Mutating a minibinder against an MXAN-0049 domain protein

The binder covered a surface made mostly of loops, where tyrosines and prolines lay among charged side chains and the end of the target's chain ran alongside. The target was an immunity MXAN-0049 protein domain-containing protein from Gammaproteobacteria, and the sequence may be just one domain of it.

Target sequence: MSEYKPEFVIWTSRYVEGWCTLLRPEPYEDLYELDYGQPLADRWPADSVSRMDPDRPKDLQLADSVRCPYARTVSTRLRTALEAAGETRIEFLPLAILNHKGRVAARDYWIVNPPYTIDCIDLDASNARWAGRMLDADDPFTACDRLVLRPEVVPAGVQVFRARFKPGLLLMRRALAEALLSEGLSGLAFGEPDAYRGLAA

Starting binder, 83 residues: MSELDQFAERVRAAVKEMLRAVEVEGAEEATATLPYSLAVYDAVQFSLRDYVLAILAEMGAVNYGVVEDYNPKSVKIRIRRLD

Predicted starting complex, target first:
């Protein structure tokens, strides 16, 4: 009955005691553009930084996937694993990490920005709902019963991508997510589409 | 009611108060700071702006800019009318 698993998972984050959480990256101001998959490589400041949350001074460990507002932030090790899986279209935006006291903790971290979306959500099967009036045909929905995806529209070479109507969600092929976990990369967390609800309508 | 649903209700209330501050009281911009748990923080980062814009549109406020500043313990939301 439930042996079938959706081909894609949601690349999310989860708090783990001892592992750091980053504050918003600086100095780029329009960070919502990451949620919408805008190409940023030409405009992203090479000296961008994010600081470990100073209110959590015991959470200082750097994972391969680090909790960061607006984005998934990854070590060079995880970047290399994504590239080895055939991902050639992702922008990896540089981000130095400062510890809770403002000193450099690492310079080899990257924000993951796939600058493309795929129309892969079955809106009717998901029971997608908008809290307000749609002003644009592409306006994101705010709530659903579950995230029902159409895997057949995702090109075979695409491993990590955004979805039309919810471009802030990063989706990953389950096979890649499982491979990354089996390599012992730290800090990865994945959500099931069947459990996704969004915010209230 | 889930923790996320409760947060969404607080966002809706805050947007209504912020819009009143701008439209009735004449402020150039309005802000609200909304605390959340880490679980809610993890869940809302990619949906909250869309939700705020949707609530504003529901209230007839279609020419507004929305900026959010996520911190692990709270989010600060700012709205202002675009000229």
């Amino acid at each position: 009955m439930s042996e079938y698993k959706p081909e894609f998972v949601i690349w999310t984050s989860r708090y783990v005691e001892g592992w750091c959480t980053l504050l918003r990256p600086e100095p780029y101001e329009d960070l919502y553009e990451l949620d919408y998959g805008q190409p940023l490589a030409d405009r992203w400041p090479a000296d961008s930084v994010s600081r470990m949350d100073p209110d959590r001074p015991k959470d200082l460990q750097l994972a391969d996937s680090v909790r960061c507002p607006y984005a998934r932030t990854v070590s060079t090790r995880l970047r290399t694993a994504l590239e080895a899986a055939g991902e050639t279209r992702i922008e990896f935006l540089p981000l130095a990490i400062l510890n809770h006291k403002g000193r450099v903790a690492a310079r080899d971290y990257w924000i993951v920005n796939p600058p493309y979306t795929i129309d892969c959500i079955d809106l009717d099967a998901s029971n997608a709902r908008w809290a307000g009036r749609m002003l644009d045909a592409d306006d994101p929905f705010t709530a659903c019963d579950r995230l029902v995806l159409r895997p057949e529209v995702v090109p075979a070479g695409v491993q990590v991508f955004r979805a039309r109507f919810k471009p802030g969600l990063l989706l990953m092929r389950r096979a890649l997510a499982e491979a990354l976990l089996s390599e012992g990369l730290s800090g990865l967390a994945f959500g099931e589409p069947d459990a996704y609800r969004g915010l209230a309508a | 009611m889930s923790e996320l649903d409760q947060f969404a209700e607080r966002v809706r209330a805050a947007v209504k108060e912020m819009l009143r501050a701008v439209e009735v009281e004449g402020a150039e911009e309005a802000t609200a700071t909304l605390p959340y748990s880490l679980a809610v923080y993890d869940a809302v980062q990619f949906s909250l702006r869309d939700y705020v814009l949707a609530i504003l549109a529901e209230m007839g406020a279609v020419n507004y800019g929305v900026v959010e500043d996520y911190n692990p313990k709270s989010v600060k939301i700012r709205i202002r009318r675009l000229d």

Every structure and every effect on binding here was a computational prediction, not a measurement. Each mutant was built on the baseline, the best design so far, and compared with it.

The p.Leu38Gln and p.Tyr41Trp substitutions, both in the binder's second helix, enhanced predicted affinity. Leu38 had rested against target Tyr15 and Arg56, whereas Gln38 hydrogen-bonded to the Tyr15 backbone. Trp41 gave up the tyrosine's packing on target Thr21 and Pro69 but hydrogen-bonded to Ser13. Polar bonds to this loop may have helped, though neither mutation could be credited alone. Both entered the baseline.

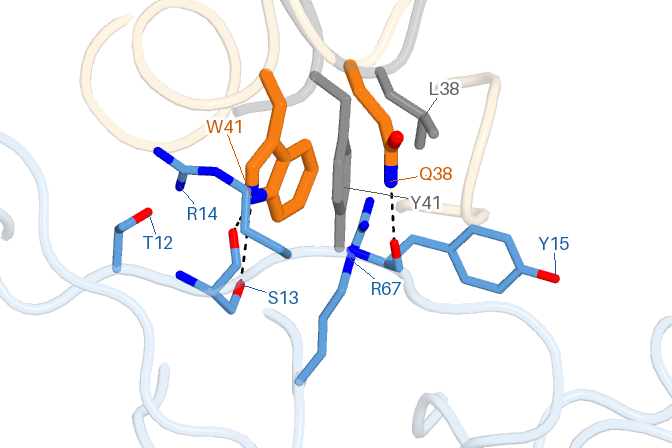
The p.Tyr41Trp and p.Leu38Gln sites, with old side chains in gray, new ones in orange, and target residues including Ser13, Tyr15 and Arg67 in blue. Only one of the repeated predictions is pictured each time, with dashes for its possible hydrogen bonds; only those that persist from model to model count as bonds in the text.

As a result of p.Gln38Tyr, predicted affinity decreased. The ring lay against target Tyr15 and Arg67 but lacked glutamine's bond to the backbone. The binder shifted and its Trp41 lost hold of target Ser13, suggesting that extra bulk was a poor trade.

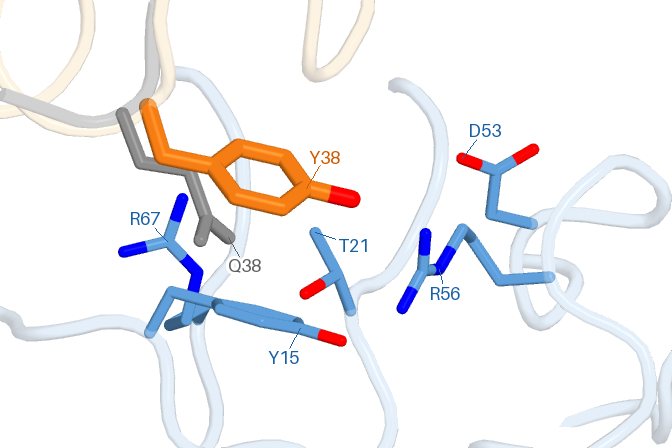
The p.Gln38Tyr site with target Tyr15, Arg56 and Arg67.

Predicted affinity for the mutant with p.Ala43Leu and p.Tyr51Asp fell sharply, and no reliable binding arrangement emerged. Ala43, in the second helix, had sat against target Gly198. Tyr51, in the third, had contacted target Ala131, Thr142, Leu199 and Ala200. Crowding the glycine or putting a charge on that largely nonpolar patch could each have been responsible.

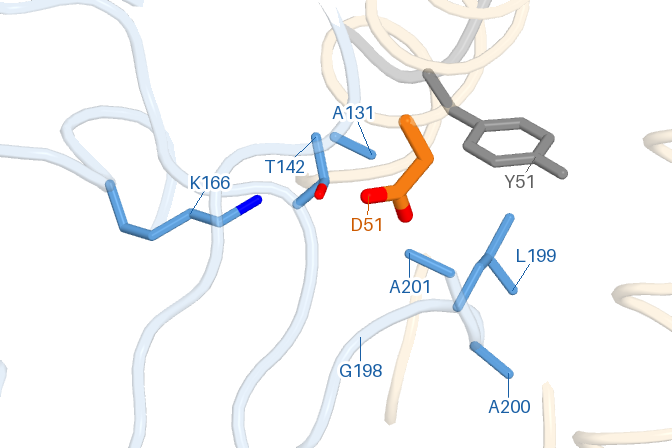
The p.Tyr51Asp site with target Ala131, Thr142, Leu199 and Ala200.

In the binder's second strand, p.Asp69Glu probably impaired binding in the model. Asp69 had formed a salt bridge with target Arg24, while Glu69 found no lasting partner. The charge was unchanged, so side-chain length seemed to matter.

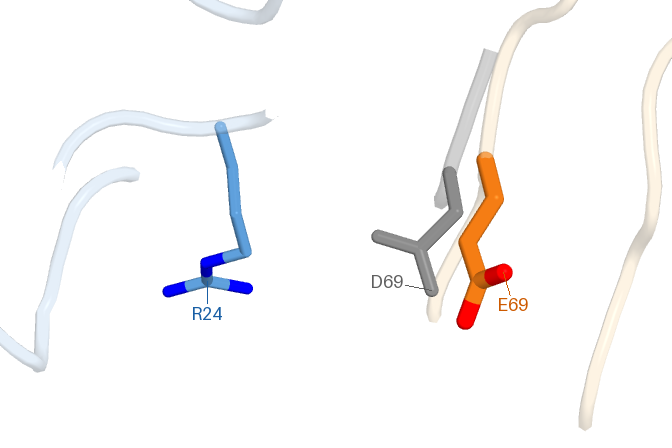
The p.Asp69Glu site with target Arg24.

The p.Trp41Asn substitution reduced predicted affinity. Asparagine hydrogen-bonded to target Arg67, but tryptophan's packing there and its bonds to Ser13 disappeared. A small amide apparently could not fill in for a broad ring.

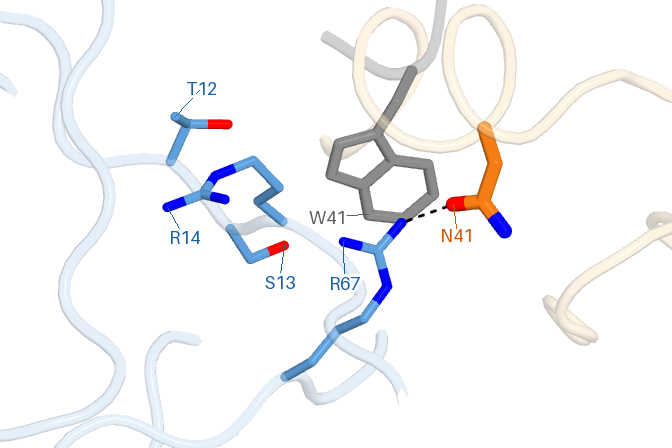
The p.Trp41Asn site with target Ser13 and Arg67.

With p.Gln45Pro and p.Asp50Gln, predicted affinity decreased steeply, and the binder could not be placed with confidence. Gln45, in the loop after the second helix, had only grazed the target. Asp50, in the third helix, had hydrogen-bonded to target Tyr36 and touched Pro140. Proline may have distorted the loop, or the loss of aspartate may have hurt.

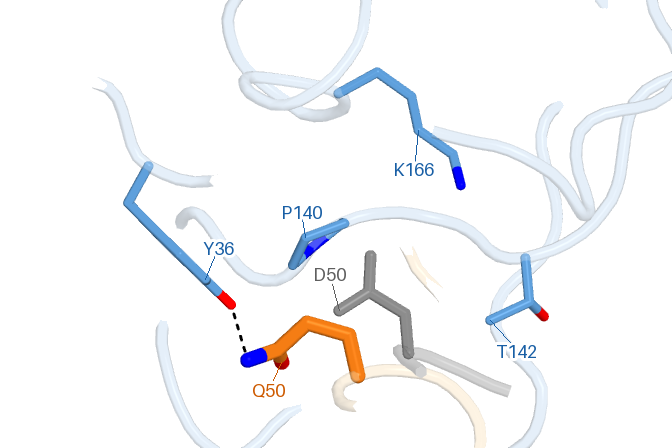
The p.Asp50Gln site with target Tyr36, Pro140 and Lys166.

Predicted affinity for the p.Asp5Arg and p.Glu68Asp mutant went down. In the first helix, Asp5 had brushed target Ala200, and arginine made no persistent contact. In the second strand, Asp68 kept the backbone bond that Glu68 had made to target Tyr70. These local contacts did little to explain the decline.

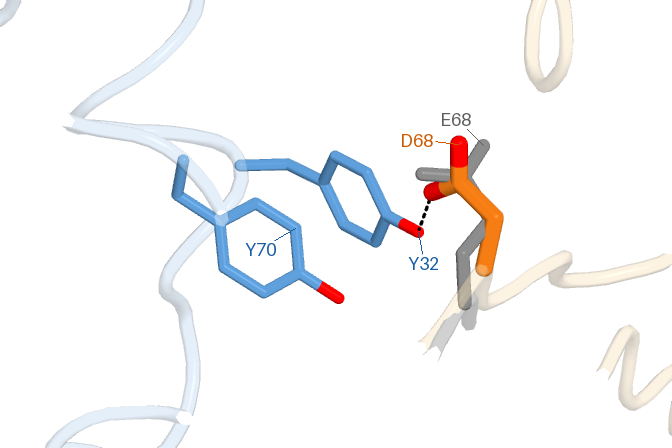
The p.Glu68Asp site with target Tyr32 and Tyr70.

Together, p.Gln38Phe and p.Tyr51Met probably weakened the modelled binding. Phe38 leaned on target Tyr15 and Arg67 but had no polar group to bond with the backbone. Met51 retained only target Leu199 from the tyrosine's wide footprint and lost the hydrogen bond to Ala200. Either loss might have counted.

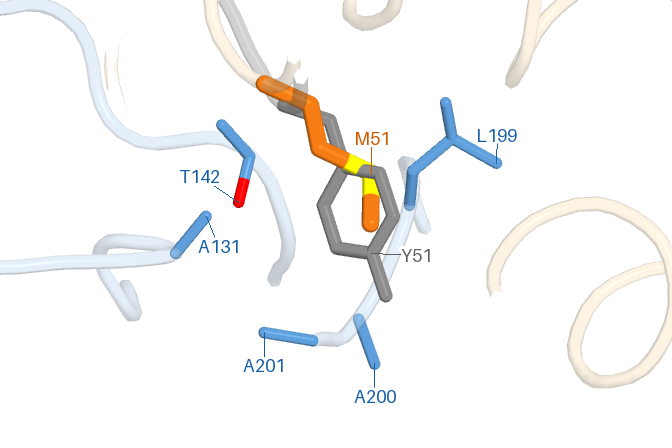
The p.Tyr51Met site with target Ala131, Thr142, Leu199 and Ala200.

The p.Leu48Ala and p.Asp50Leu substitutions, both in the third helix, lowered predicted affinity. Alanine scarcely reached target Leu199, which Leu48 had pressed against. Leu50 still met target Pro140 but could not hydrogen-bond to Tyr36. The mutant thus gave up both hydrophobic and polar contact.

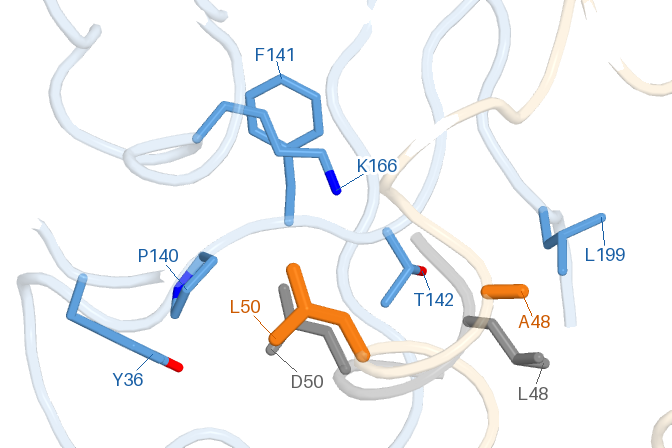
The p.Asp50Leu and p.Leu48Ala sites with target Tyr36, Pro140 and Leu199.

As a result of p.Arg49Val and p.Val67Leu, computed affinity dropped. In the third helix, valine lost the contact that arginine's long chain had made with target Tyr32. In the second strand, Leu67 settled against target Tyr70, which valine had only skimmed. Binder Ala43 gained backbone bonds to target Arg197 and Gly198, but bonds to the target's Thr12 to Tyr15 loop were lost.

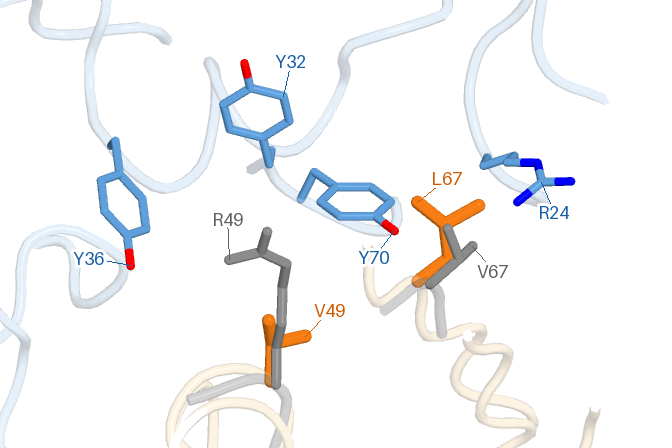
The p.Val67Leu and p.Arg49Val sites with target Arg24, Tyr32 and Tyr70.

Predicted affinity for the p.Leu48Tyr and p.Lys73Leu mutant went up. Tyr48 stayed against target Leu199, as leucine had. Lys73, in a binder loop, had been close to the similarly charged target Arg56, whereas Leu73 nestled against Arg56 and Tyr15. Binder Ala43 also gained backbone bonds to target Arg197 and Gly198, although Gln38 lost its bond to target Tyr15. Relief of repulsion was a plausible cause, but neither mutation was tested alone. Both joined the baseline.

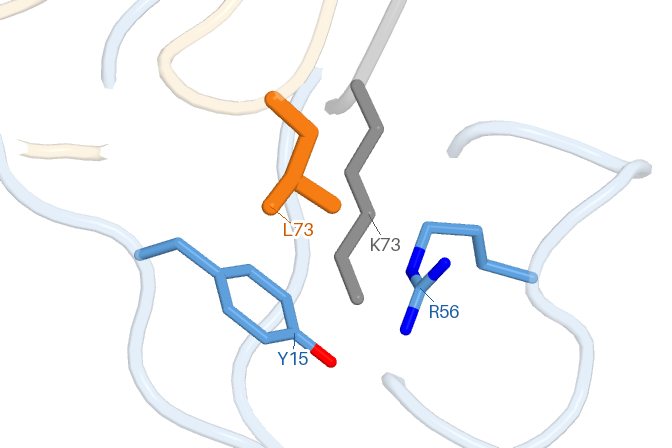
The p.Lys73Leu site with target Tyr15 and Arg56.

In the model, p.Gln38Pro probably impaired binding severely. Gln38 had by now been only lightly touching target Arg14 and Tyr15, and proline made no stable contact. Binder Ala43 also lost its backbone bonds to the target's tail. Proline lacks the amide hydrogen that a helix uses, so it may have disturbed the helix carrying both residues.

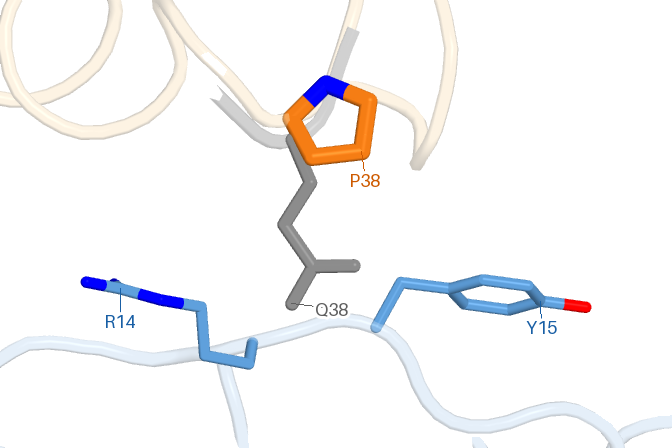
The p.Gln38Pro site with target Arg14 and Tyr15.

The p.Trp41Phe and p.Ala43Phe substitutions greatly reduced predicted affinity, and the binder moved. Phe41 lay against target Ser13 and Arg67 without tryptophan's hydrogen bond. Phe43 met target Leu199 in place of alanine's backbone bonds to Arg197 and Gly198. Its bulk may have held the two backbones apart.

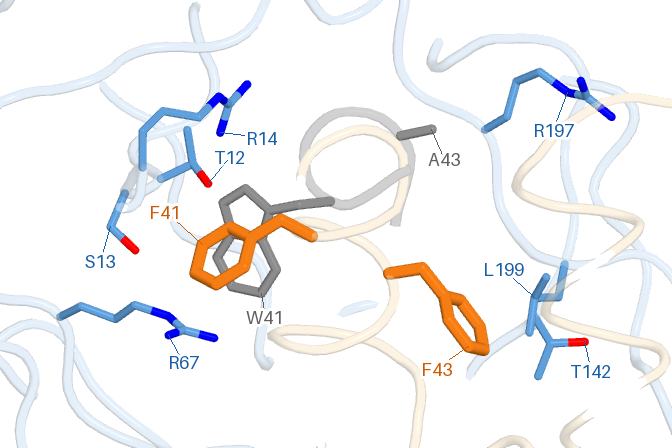
The p.Trp41Phe and p.Ala43Phe sites with target Ser13, Arg67, Arg197 and Leu199.

Following p.Gln38Tyr and p.Tyr70Phe, predicted affinity decreased markedly. Tyr38 spread over target Tyr15, Arg56 and Arg67, and the binder shifted, as it had with this mutation before. In the second strand, binder Phe70 still contacted target Pro69 but, lacking a hydroxyl, lost the bond to the backbone of target Tyr70. More packing did not appear to compensate.

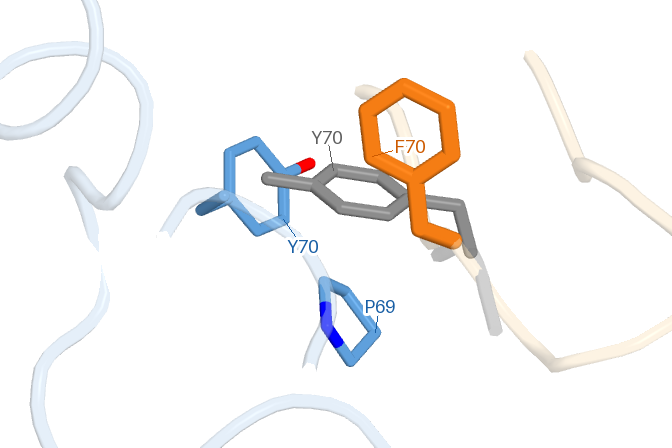
The p.Tyr70Phe site with target Pro69 and Tyr70.

Predicted affinity for the p.Ala43Trp and p.Tyr51Leu mutant went far down. Trp43 lay against target Ala195 and Tyr196, without alanine's backbone bonds. Leu51 kept only target Leu199 and, like methionine earlier, could not supply the tyrosine's hydrogen bond to Ala200. Both mutations seemed to loosen the grip on the target's tail.

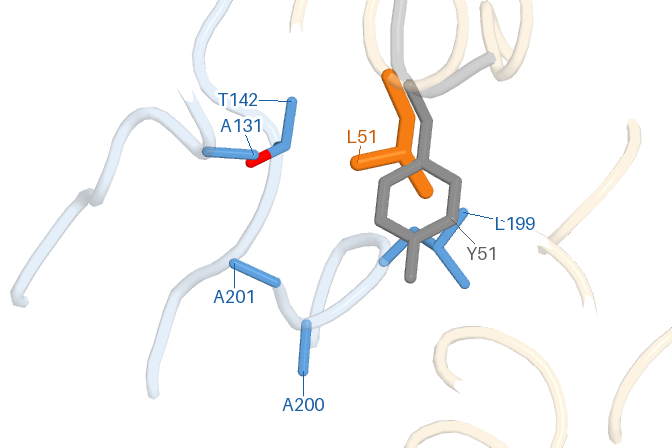
The p.Tyr51Leu site with target Thr142, Leu199, Ala200 and Ala201.

Restoring the starting residue with p.Trp41Tyr probably improved the modelled binding. Tyr41 rested on target Ser13, giving up tryptophan's bond to that backbone and its packing on Arg67. Binder Gln38 now bonded to the Ser13 backbone instead, while binder Asp42 and Gln45 gained bonds to target Thr12 and Tyr196, respectively. Some contacts elsewhere were lost, but the smaller ring may have let its neighbours settle better. This mutant became the baseline.

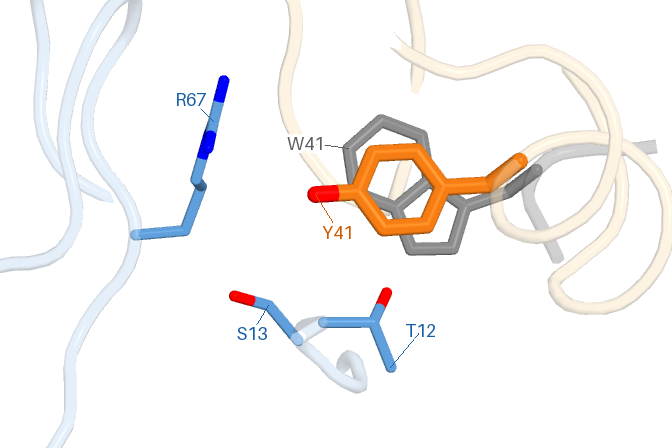
The p.Trp41Tyr site with target Thr12, Ser13 and Arg67.

The p.Ala8Val and p.Gln38Ile substitutions cut predicted affinity heavily, leaving no dependable model of the complex. Ala8, in the first helix, had lain just within reach of target Leu199. Isoleucine could not reproduce the Gln38 hydrogen bond to target Ser13, and both new side chains branch near the backbone, which helices tend to disfavor.

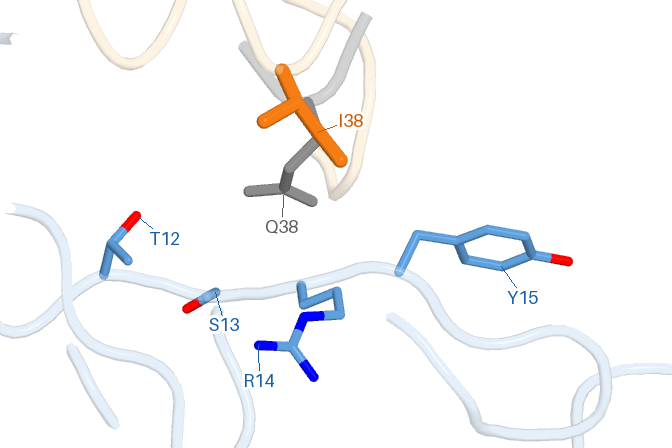
The p.Gln38Ile site with target Ser13, Arg14 and Tyr15.

The best design overall therefore carried p.Leu38Gln, p.Leu48Tyr and p.Lys73Leu, with position 41 back at tyrosine. Its interface was modelled with confidence, and its predicted binding was far better than that of the starting binder.

Final binder: MSELDQFAERVRAAVKEMLRAVEVEGAEEATATLPYSQAVYDAVQFSYRDYVLAILAEMGAVNYGVVEDYNPLSVKIRIRRLD

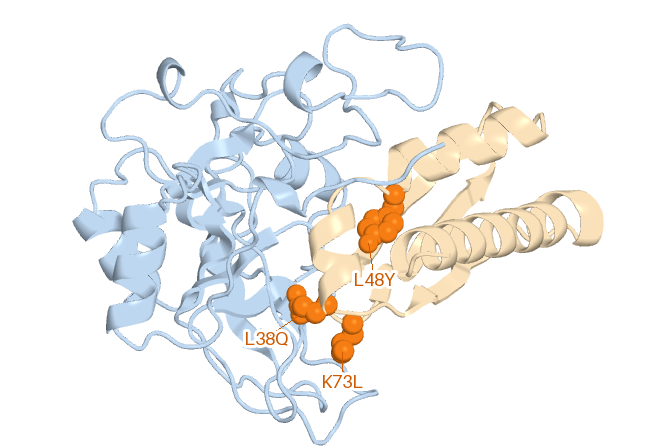
The final complex, with the target in pale blue, the binder in pale orange, and side chains that differ from the start as orange spheres.

The predictions favored a binder that held both the target's Thr12 to Tyr15 loop and its tail. At the loop, they favored a polar glutamine at binder position 38 and a ring at 41, with tyrosine ahead of tryptophan once the other mutations were in place. At the tail, they favored a small Ala43 that let the backbones meet, a large side chain at 48 against target Leu199, and Tyr51 for both packing and a hydrogen bond. Elsewhere, they favored the short acid Asp69 facing target Arg24, tyrosine at binder position 70, and an uncharged Leu73 beside target Arg56. Binder Phe46 and Ser47 also carried the interface around target Lys166, but were never varied.

The predictions went against rings or proline at binder position 38, asparagine at 41 and glutamate at 69. Bulk at 43, replacements for Asp50 or Tyr51, and proline at 45 also fared poorly, though those warnings came only from paired mutations.